Changing a minibinder against an S1 motif protein

The target is an S1 motif domain-containing protein from unclassified Bacteroidota.

Target sequence: MEIEEGSEYFFTVEKIINLAGTEYFVLLAEFDKKYLIPSINYIEYKIKTGDKIKCKVDKINCNGKVFLEPDCPIYSVGDNDVFTLQEKEERITHKTYNECMVIKAVSNKTNRGIVLITEKLQQCLQGEKWLCEIQKIKKGEMYLKPISKV

Starting binder, 64 residues: NEYDKLSKKEKRIVRYLAEELAEGRLKDQEHVFERLVQYLEDEKEVERLSDIIMEQAKELIAAQ

In silico complex, binder last:
């Protein structure tokens, strides 16, 4: 069976292993293949050995490595919630290899909110509370669109 | 030599994956880990064979 980008499949969390200082979930597909995902990205999901989880195939790279994104039990894309903006953080984007700034954000449900900074959002945002929409969830992070200040 | 001490099954796995690395079909050690967990249950063995595989691949690349 050929795994496809953008498709979803069910996996059993077979075990948790540590390899070269990184902790991984070992995910067993119904088609009898195993995959590794770093467990640190999904601490808030409270995934445990024996769980059956649905994952989206986020990407298959040019060397055939499969990147899986577990369904988020905390938020769905399109959900609204109030986030408190935190510190700014510099990141390198994979698409452009350019540095960009993000604003970290937290809610009552997660510490892993991310707001991409536009020019209009650069001033004095730390500590502000904003109603946000979940735009996408990637590597266990909630990418947010700020809607209105609360 | 760590390769010479391997079992027959282990030698087959190491040769195969080292060739995959040398030919560019595997990129890095994380990708090797993911391939090794198909065959091995013990994480200590995954790490041990992974290290041998990385060394064998370096030798194959150097011989090109």
């Amino acid at each position: 069976m050929e795994i496809e980008e953008g498709s979803e499949y069910f996996f059993t969390v077979e075990k948790i292993i540590n390899l070269a200082g990184t902790e991984y979930f070992v995910l067993l597909a119904e088609f009898d293949k195993k995959y590794l995902i770093p467990s640190i990205n999904y601490i808030e999901y409270k995934i445990k050995t024996g769980d059956k989880i649905k994952c989206k195939v986020d990407k298959i790279n040019c060397n055939g490595k499969v990147f899986l994104e577990p369904d988020c039990p905390i938020y769905s894309v399109g959900d609204n919630d109030v986030f408190t903006l935190q510190e700014k953080e510099e990141r390198i984007t994979h698409k452009t290899y350019n540095e960009c700034m993000v604003i970290k954000a937290v809610s009552n449900k997660t510490n892993r909110g991310i707001v991409l900074i536009t020019e209009k959002l650069q001033q004095c945002l730390q500590g502000e509370k904003w109603l946000c929409e979940i735009q996408k969830i990637k590597k266990g992070e909630m990418y947010l669109k700020p809607i209105s200040k609360v | 030599n760590e390769y010479d001490k391997l079992s027959k099954k282990e030698k087959r796995i190491v040769r195969y994956l080292a060739e995959e690395l040398a030919e560019g079909r595997l990129k890095d050690q994380e990708h090797v880990f993911e391939r090794l967990v198909q065959y091995l249950e013990d994480e200590k063995e995954v790490e041990r064979l992974s290290d041998i595989i990385m060394e064998q691949a370096k030798e194959l690349i150097a011989a090109q």

Every structure and binding outcome here is computed, and none is measured.

1. Binder Val37 rests on target Leu36 and hydrogen-bonds to target Lys34 through its backbone, while binder Glu41 forms salt bridges with target Lys15 and Lys34. Is the binder worse after Val37Asp and Glu41Gln? Prediction: yes, it binds far worse, and the start remains the best design so far. No reliable placement emerges. Putting a charge against leucine and removing one between lysines could both be costly.

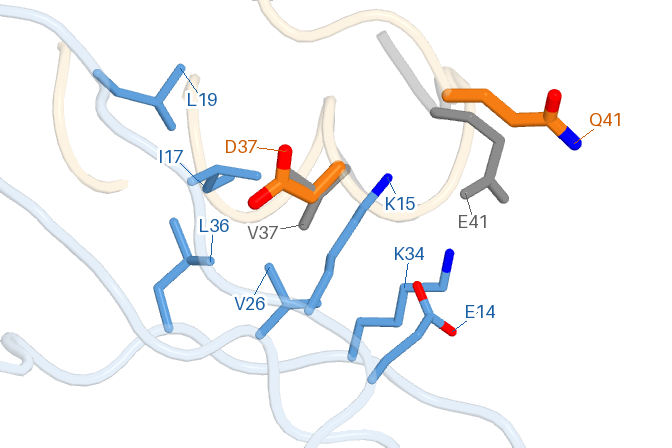
Val37Asp and Glu41Gln laid onto the earlier pose near target Lys15, Lys34 and Leu36, with old side chains gray, new ones orange and target residues blue. The close-ups each come from a single predicted structure, whose polar contacts are dashed; the text counts only contacts that most of the models share.

2. Binder Asp28 has no lasting target contact, while Gln38 lies against target Lys34 and hydrogen-bonds to its backbone. Do Asp28Glu and Gln38Asn do anything to binding? Prediction: yes, they strengthen it, and both are carried forward. Asn38 keeps the same contacts, and Glu28 finds no steady partner. The shorter amide may hold its hydrogen bond with less lost flexibility, but neither change is tested alone.

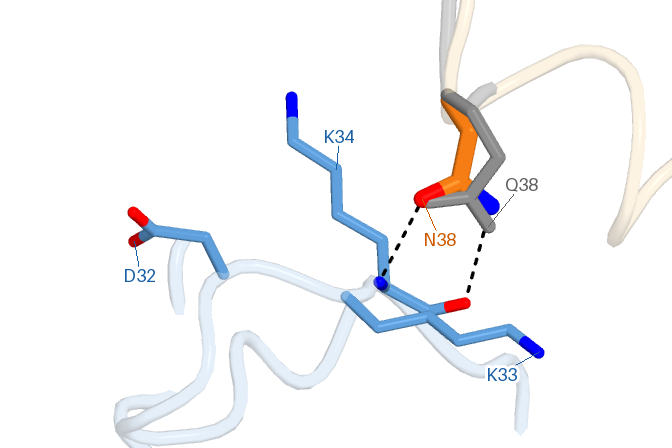
Gln38Asn beside target Asp32, Lys33 and Lys34.

3. Binder Glu34 contacts target Tyr35 and Leu36, hydrogen-bonds to the Leu36 backbone and pairs with target Lys65. Binder Glu47 touches target Leu19 and hydrogen-bonds to the target's Ala20 backbone. Would Glu34Trp and Glu47Ile leave binding unaffected? Prediction: no, it drops sharply, and the pair is discarded. The binder's position becomes uncertain, probably because neither new side chain can reproduce glutamate's polar bonds.

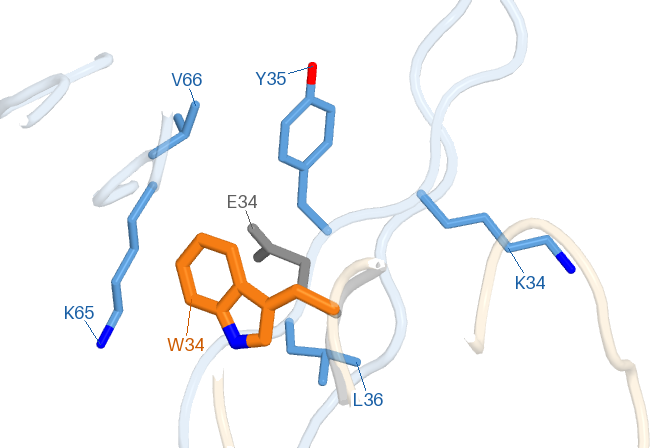
Glu34Trp with target Tyr35, Leu36 and Lys65.

4. Binder Glu19 in helix 1 and Asp51 in helix 3 make no steady target contact. With Glu19Arg and Asp51Val, does binding match, exceed or fall short of the best design so far? Prediction: it exceeds it, and both changes stay. The new residues also lack target partners, so contacts do not explain the gain.

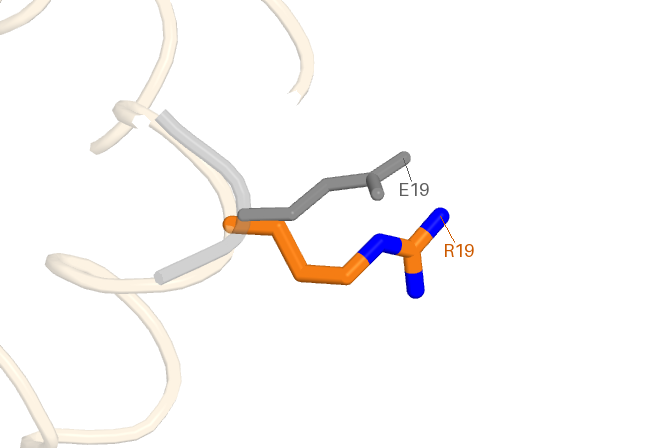
Glu19Arg, with no target residue near enough to draw.

5. Binder His31 sits against target Asn63 and Lys65, and Glu41 pairs with target Lys15 and Lys34 while lying near the like-charged target Glu14. Do His31Trp and Glu41Tyr strengthen or weaken the complex? Prediction: neither, and they are not adopted. Trp31 keeps the Lys65 contact, Tyr41 disengages, and binder Glu30 loses its salt bridge to Lys65. These charge pairs therefore seem dispensable here.

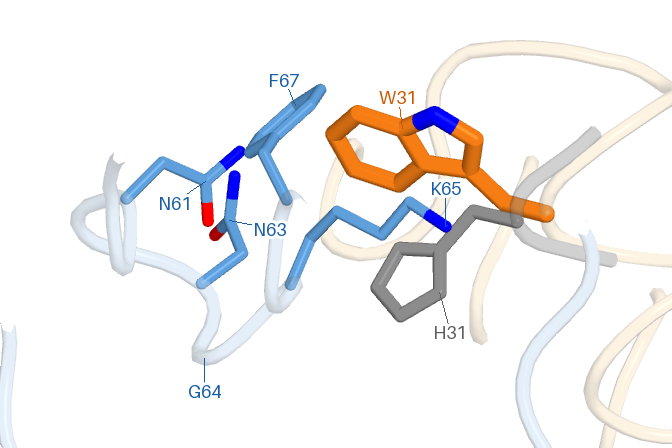
His31Trp near target Asn63, Lys65 and Phe67.

6. Binder Phe33 covers target Leu19 and Ala20, and Glu47 contacts Leu19 and the Ala20 backbone. Is the binder worse after Phe33Trp and Glu47Asp? Prediction: yes, it binds worse, so neither is kept. Trp33 also reaches target Tyr24, but Asp47 only grazes Leu19 and loses the hydrogen bond. Aspartate may be too short, or tryptophan too bulky.

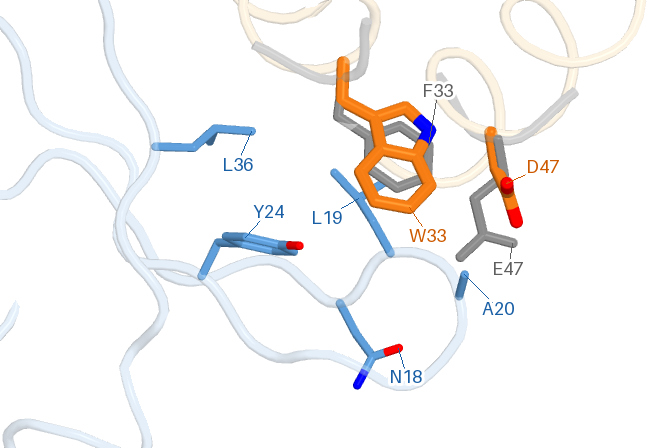
Phe33Trp and Glu47Asp around target Leu19, Ala20 and Tyr24.

7. Binder His31 again starts against target Asn63 and Lys65, and Glu41 between target Lys15 and Lys34. Do His31Gln and Glu41Gln affect binding? Prediction: yes, they weaken it greatly and are rejected. Gln31 touches Lys65 and hydrogen-bonds to the Asn63 backbone, while Gln41 trades its salt bridges for hydrogen bonding to Lys15. Since round 5 tolerates an uncharged residue 41, losing the ring at 31 is a plausible cause, although Glu41Gln also features in round 1's loss.

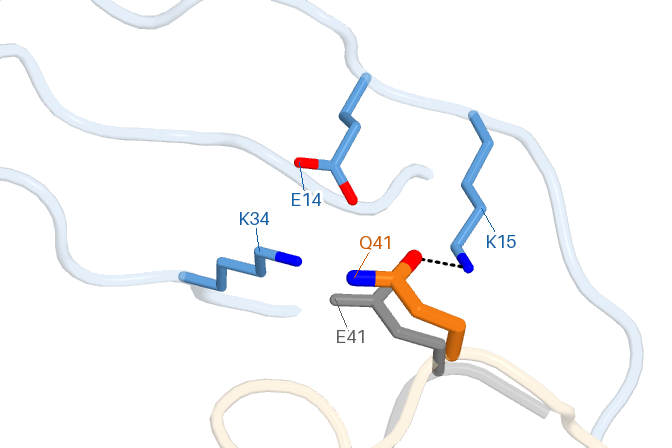
Glu41Gln near target Glu14, Lys15 and Lys34.

8. Binder Glu34 links the target's Leu36 backbone and Lys65, and binder Val46 rests on target Leu19. Would Glu34Trp and Val46Arg leave binding unaffected? Prediction: no, it drops, and both are set aside. The binder docks differently, with Trp34 against target Lys15, Ile17, Leu19, Val26, Lys34 and Leu36, and Arg46 out of contact. The new nonpolar packing apparently cannot repay the lost polar bonds and valine contact.

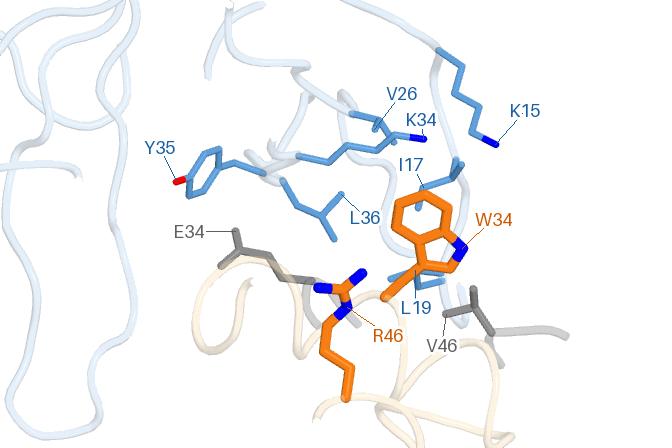
Glu34Trp and Val46Arg with target Ile17, Leu19, Val26 and Leu36.

9. Binder Glu28 brushes target Asn61 and Asn63, while Val51 has no steady partner. With Glu28Asp and Val51Asp, which restore the starting residues, does binding match, exceed or fall short of the best design so far? Prediction: it roughly matches it, so Glu28 and Val51 stay. Neither aspartate engages the target. This hints that Asn38 and Arg19 matter more to the earlier gains, though opposing effects could cancel here.

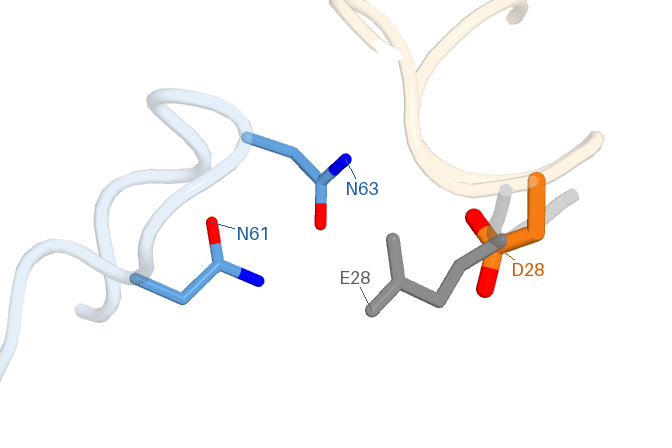
Glu28Asp near target Asn61 and Asn63.

10. Binder Arg25 skims target Asn63, and Phe33 covers target Leu19 and Ala20. Do Arg25Tyr and Phe33Asn strengthen or weaken the complex? Prediction: they weaken it considerably and are dropped. Tyr25 remains peripheral, Asn33 keeps only Leu19, and binder Glu30 lets go of target Lys65. A small polar amide probably covers the nonpolar patch poorly.

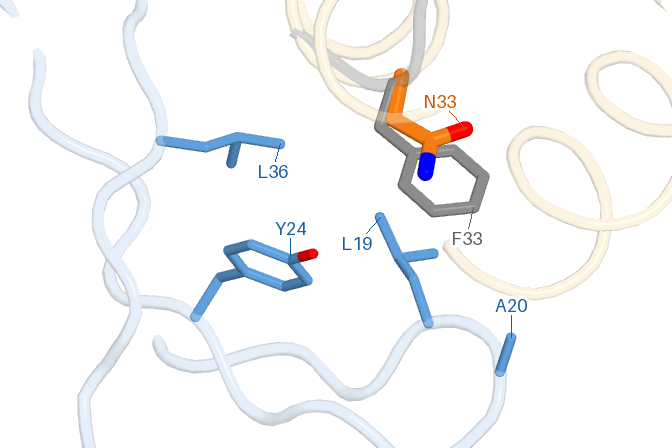
Phe33Asn facing target Leu19, Ala20, Tyr24 and Leu36.

11. Binder Lys27 lightly touches target Asn63, and Glu34 bonds to the target's Leu36 backbone and Lys65. Is the binder worse after Lys27Ser and Glu34Ala? Prediction: yes, it binds worse, and neither stays. Ser27 is just as marginal, while Ala34 only brushes target Lys34 and Leu36. Losing the carboxylate's hydrogen bond and salt bridge is the likelier cause.

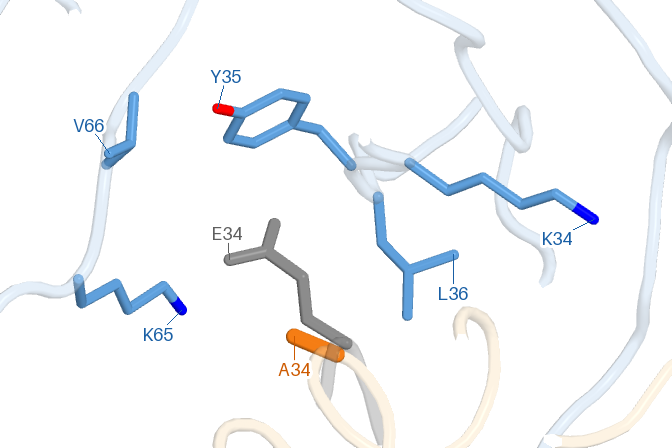
Glu34Ala near target Lys34, Leu36 and Lys65.

12. Binder Gln29 grazes target Ala20, and Glu43, early in helix 3, lies against target Ile17. Do Gln29Glu and Glu43Pro do anything to binding? Prediction: yes, they weaken it and are not kept. Both positions retain their contacts, though binder His31 slips off target Asn63. Proline might distort the helix, but the contacts give no clear explanation.

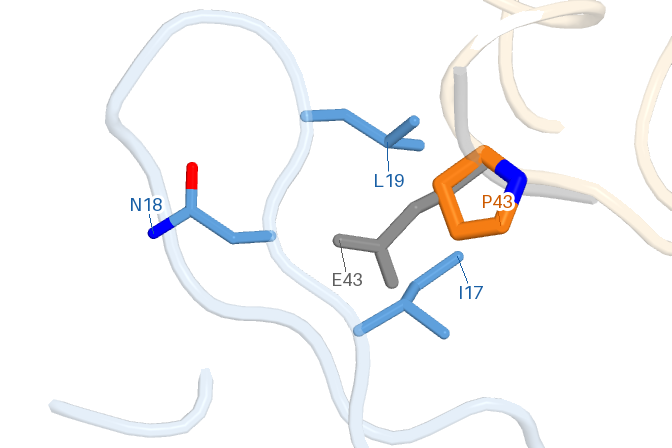
Glu43Pro beside target Ile17, Asn18 and Leu19.

13. Binder Leu17 in helix 1 and Arg48 in helix 3 have no lasting target contacts. Would Leu17Phe and Arg48Lys leave binding unaffected? Prediction: no, it rises, and both join the best design so far. Neither new residue engages the target, yet binder Arg25 gains a backbone hydrogen bond to target Asn63, and Glu34 now also packs against target Lys65. Binder Glu43 meets target Lys15, while Glu41 leaves it and moves away from target Glu14. Altered packing within the binder may be responsible.

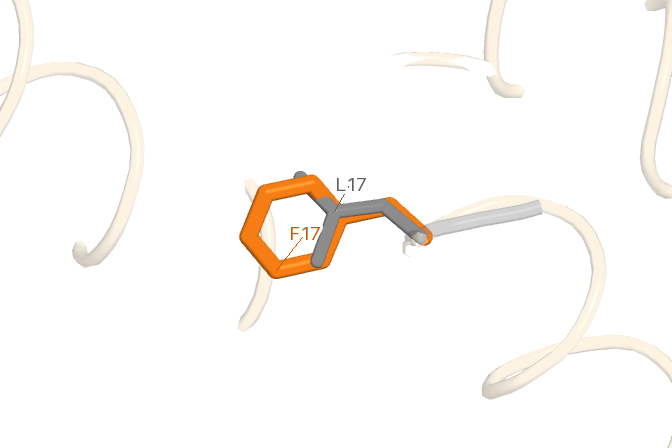
Leu17Phe with the old binder laid onto the new pose and no target residue close enough to draw.

14. Binder His31 contacts target Asn63 and Lys65, while Glu34 is held by target Tyr35, Leu36 and Lys65. With His31Gln and Glu34Ile, does binding match, exceed or fall short of the best design so far? Prediction: it falls far short, and the pair is discarded. Gln31 hydrogen-bonds to the Asn63 backbone, Ile34 touches only Leu36, and binder Val46 and Glu47 leave target Leu19. Both changed positions lose Lys65, which probably loosens the wider interface.

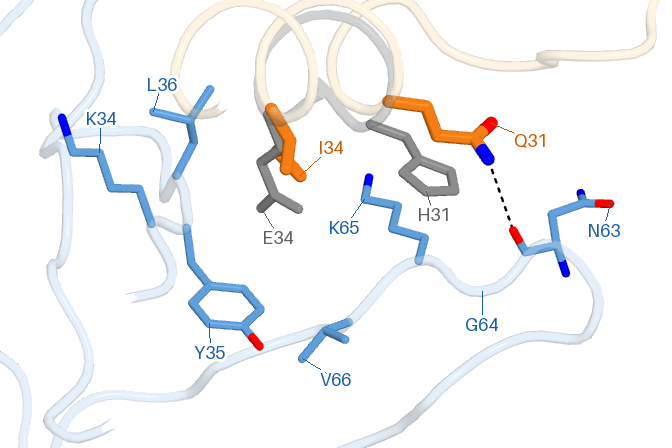
Glu34Ile and His31Gln among target Leu36, Asn63 and Lys65.

15. Binder Glu34 spans the target's Leu36 backbone and Lys65, and Glu47 now lies along target Ile17 and Leu19. Do Glu34Asp and Glu47Arg strengthen or weaken the complex? Prediction: they weaken it severely and are rejected. No dependable arrangement is found. Aspartate keeps the charge but may lack the reach, and arginine may fit the nonpolar strand poorly.

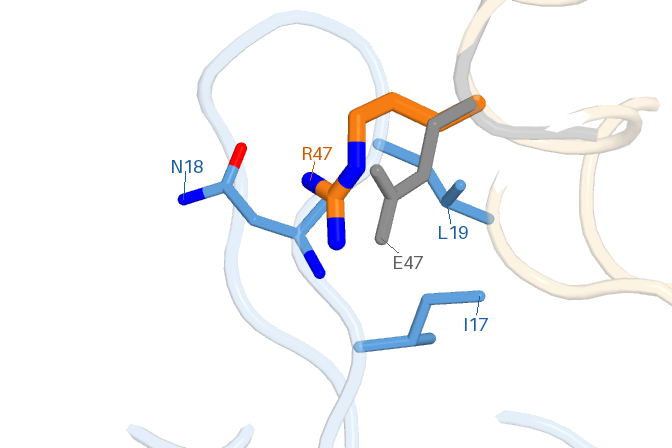
Glu47Arg laid onto the earlier pose beside target Ile17, Asn18 and Leu19.

16. Binder Lys27 brushes target Asn63, and His31 rests against both Asn63 and target Lys65. Is the binder worse after Lys27Tyr and His31Asp? Prediction: yes, far worse, and neither is adopted. The docking is too uncertain to assign contacts. Aspartate could attract Lys65 but lacks the flat ring of histidine or tryptophan, and Tyr27 may also contribute.

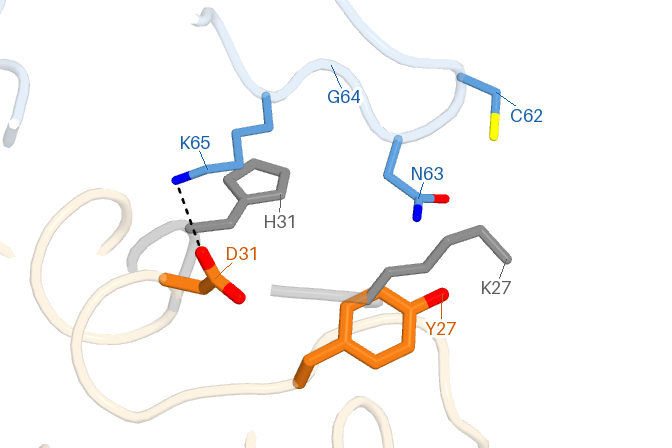
His31Asp and Lys27Tyr near target Asn63, Gly64 and Lys65.

17. Binder Glu28 now hydrogen-bonds to target Asn61, and Phe33 covers target Leu19, Ala20 and Tyr24. Do Glu28Lys and Phe33Leu affect binding? Prediction: yes, they weaken it greatly and are left out. The binder shifts, Lys28 has no partner, Leu33 misses Ala20, and binder Glu30 parts from target Lys65. Leucine may underfill the patch, and the new lysine may be repelled by Lys65.

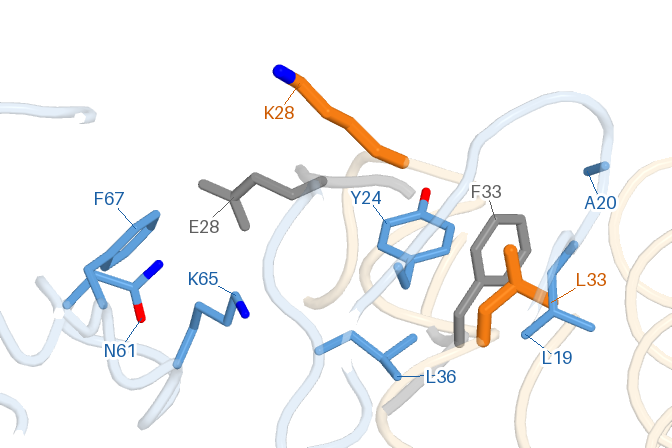
Phe33Leu and Glu28Lys with target Leu19, Ala20, Tyr24, Asn61 and Lys65.

The best design overall comes from round 13 and carries Leu17Phe, Glu19Arg, Asp28Glu, Gln38Asn, Arg48Lys and Asp51Val. It is predicted to bind far better than the start, with a confidently modelled interface.

Final sequence: NEYDKLSKKEKRIVRYFARELAEGRLKEQEHVFERLVNYLEDEKEVEKLSVIIMEQAKELIAAQ

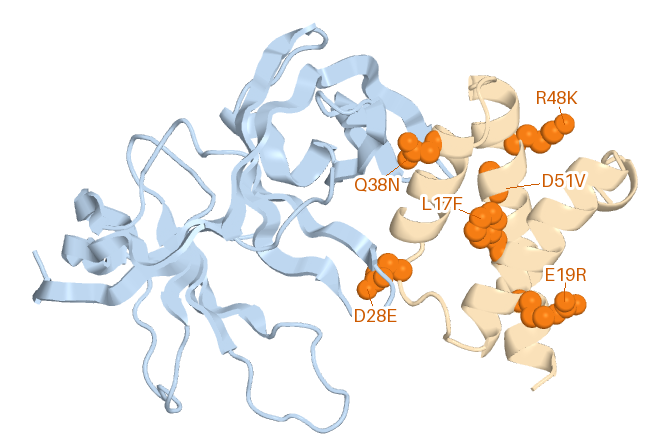
The final complex, with the target pale blue, the binder pale orange and side chains that differ from the start as orange spheres.

The predictions favor preserving the core of the binder's helix 2, although paired changes make each position's role an inference. Position 34 suits glutamate, long enough to join the target's Leu36 backbone and Lys65. Position 33 suits phenylalanine over target Leu19, Ala20 and Tyr24. Position 31 appears to want a ring against target Lys65, and 38 a short amide at the target's Lys34 backbone.

Around that core, the predictions favor keeping binder Val37 nonpolar, and keeping Glu43, Val46 and Glu47 along target Ile17 and Leu19, where even glutamate's carbon chain supplies packing. They argue against shortening Glu34 or making it nonpolar, resizing Phe33, putting glutamine or aspartate at 31, or placing proline at 43. The predicted gains come from leaving those side chains intact while making a conservative change at 38 and changes away from the contact surface.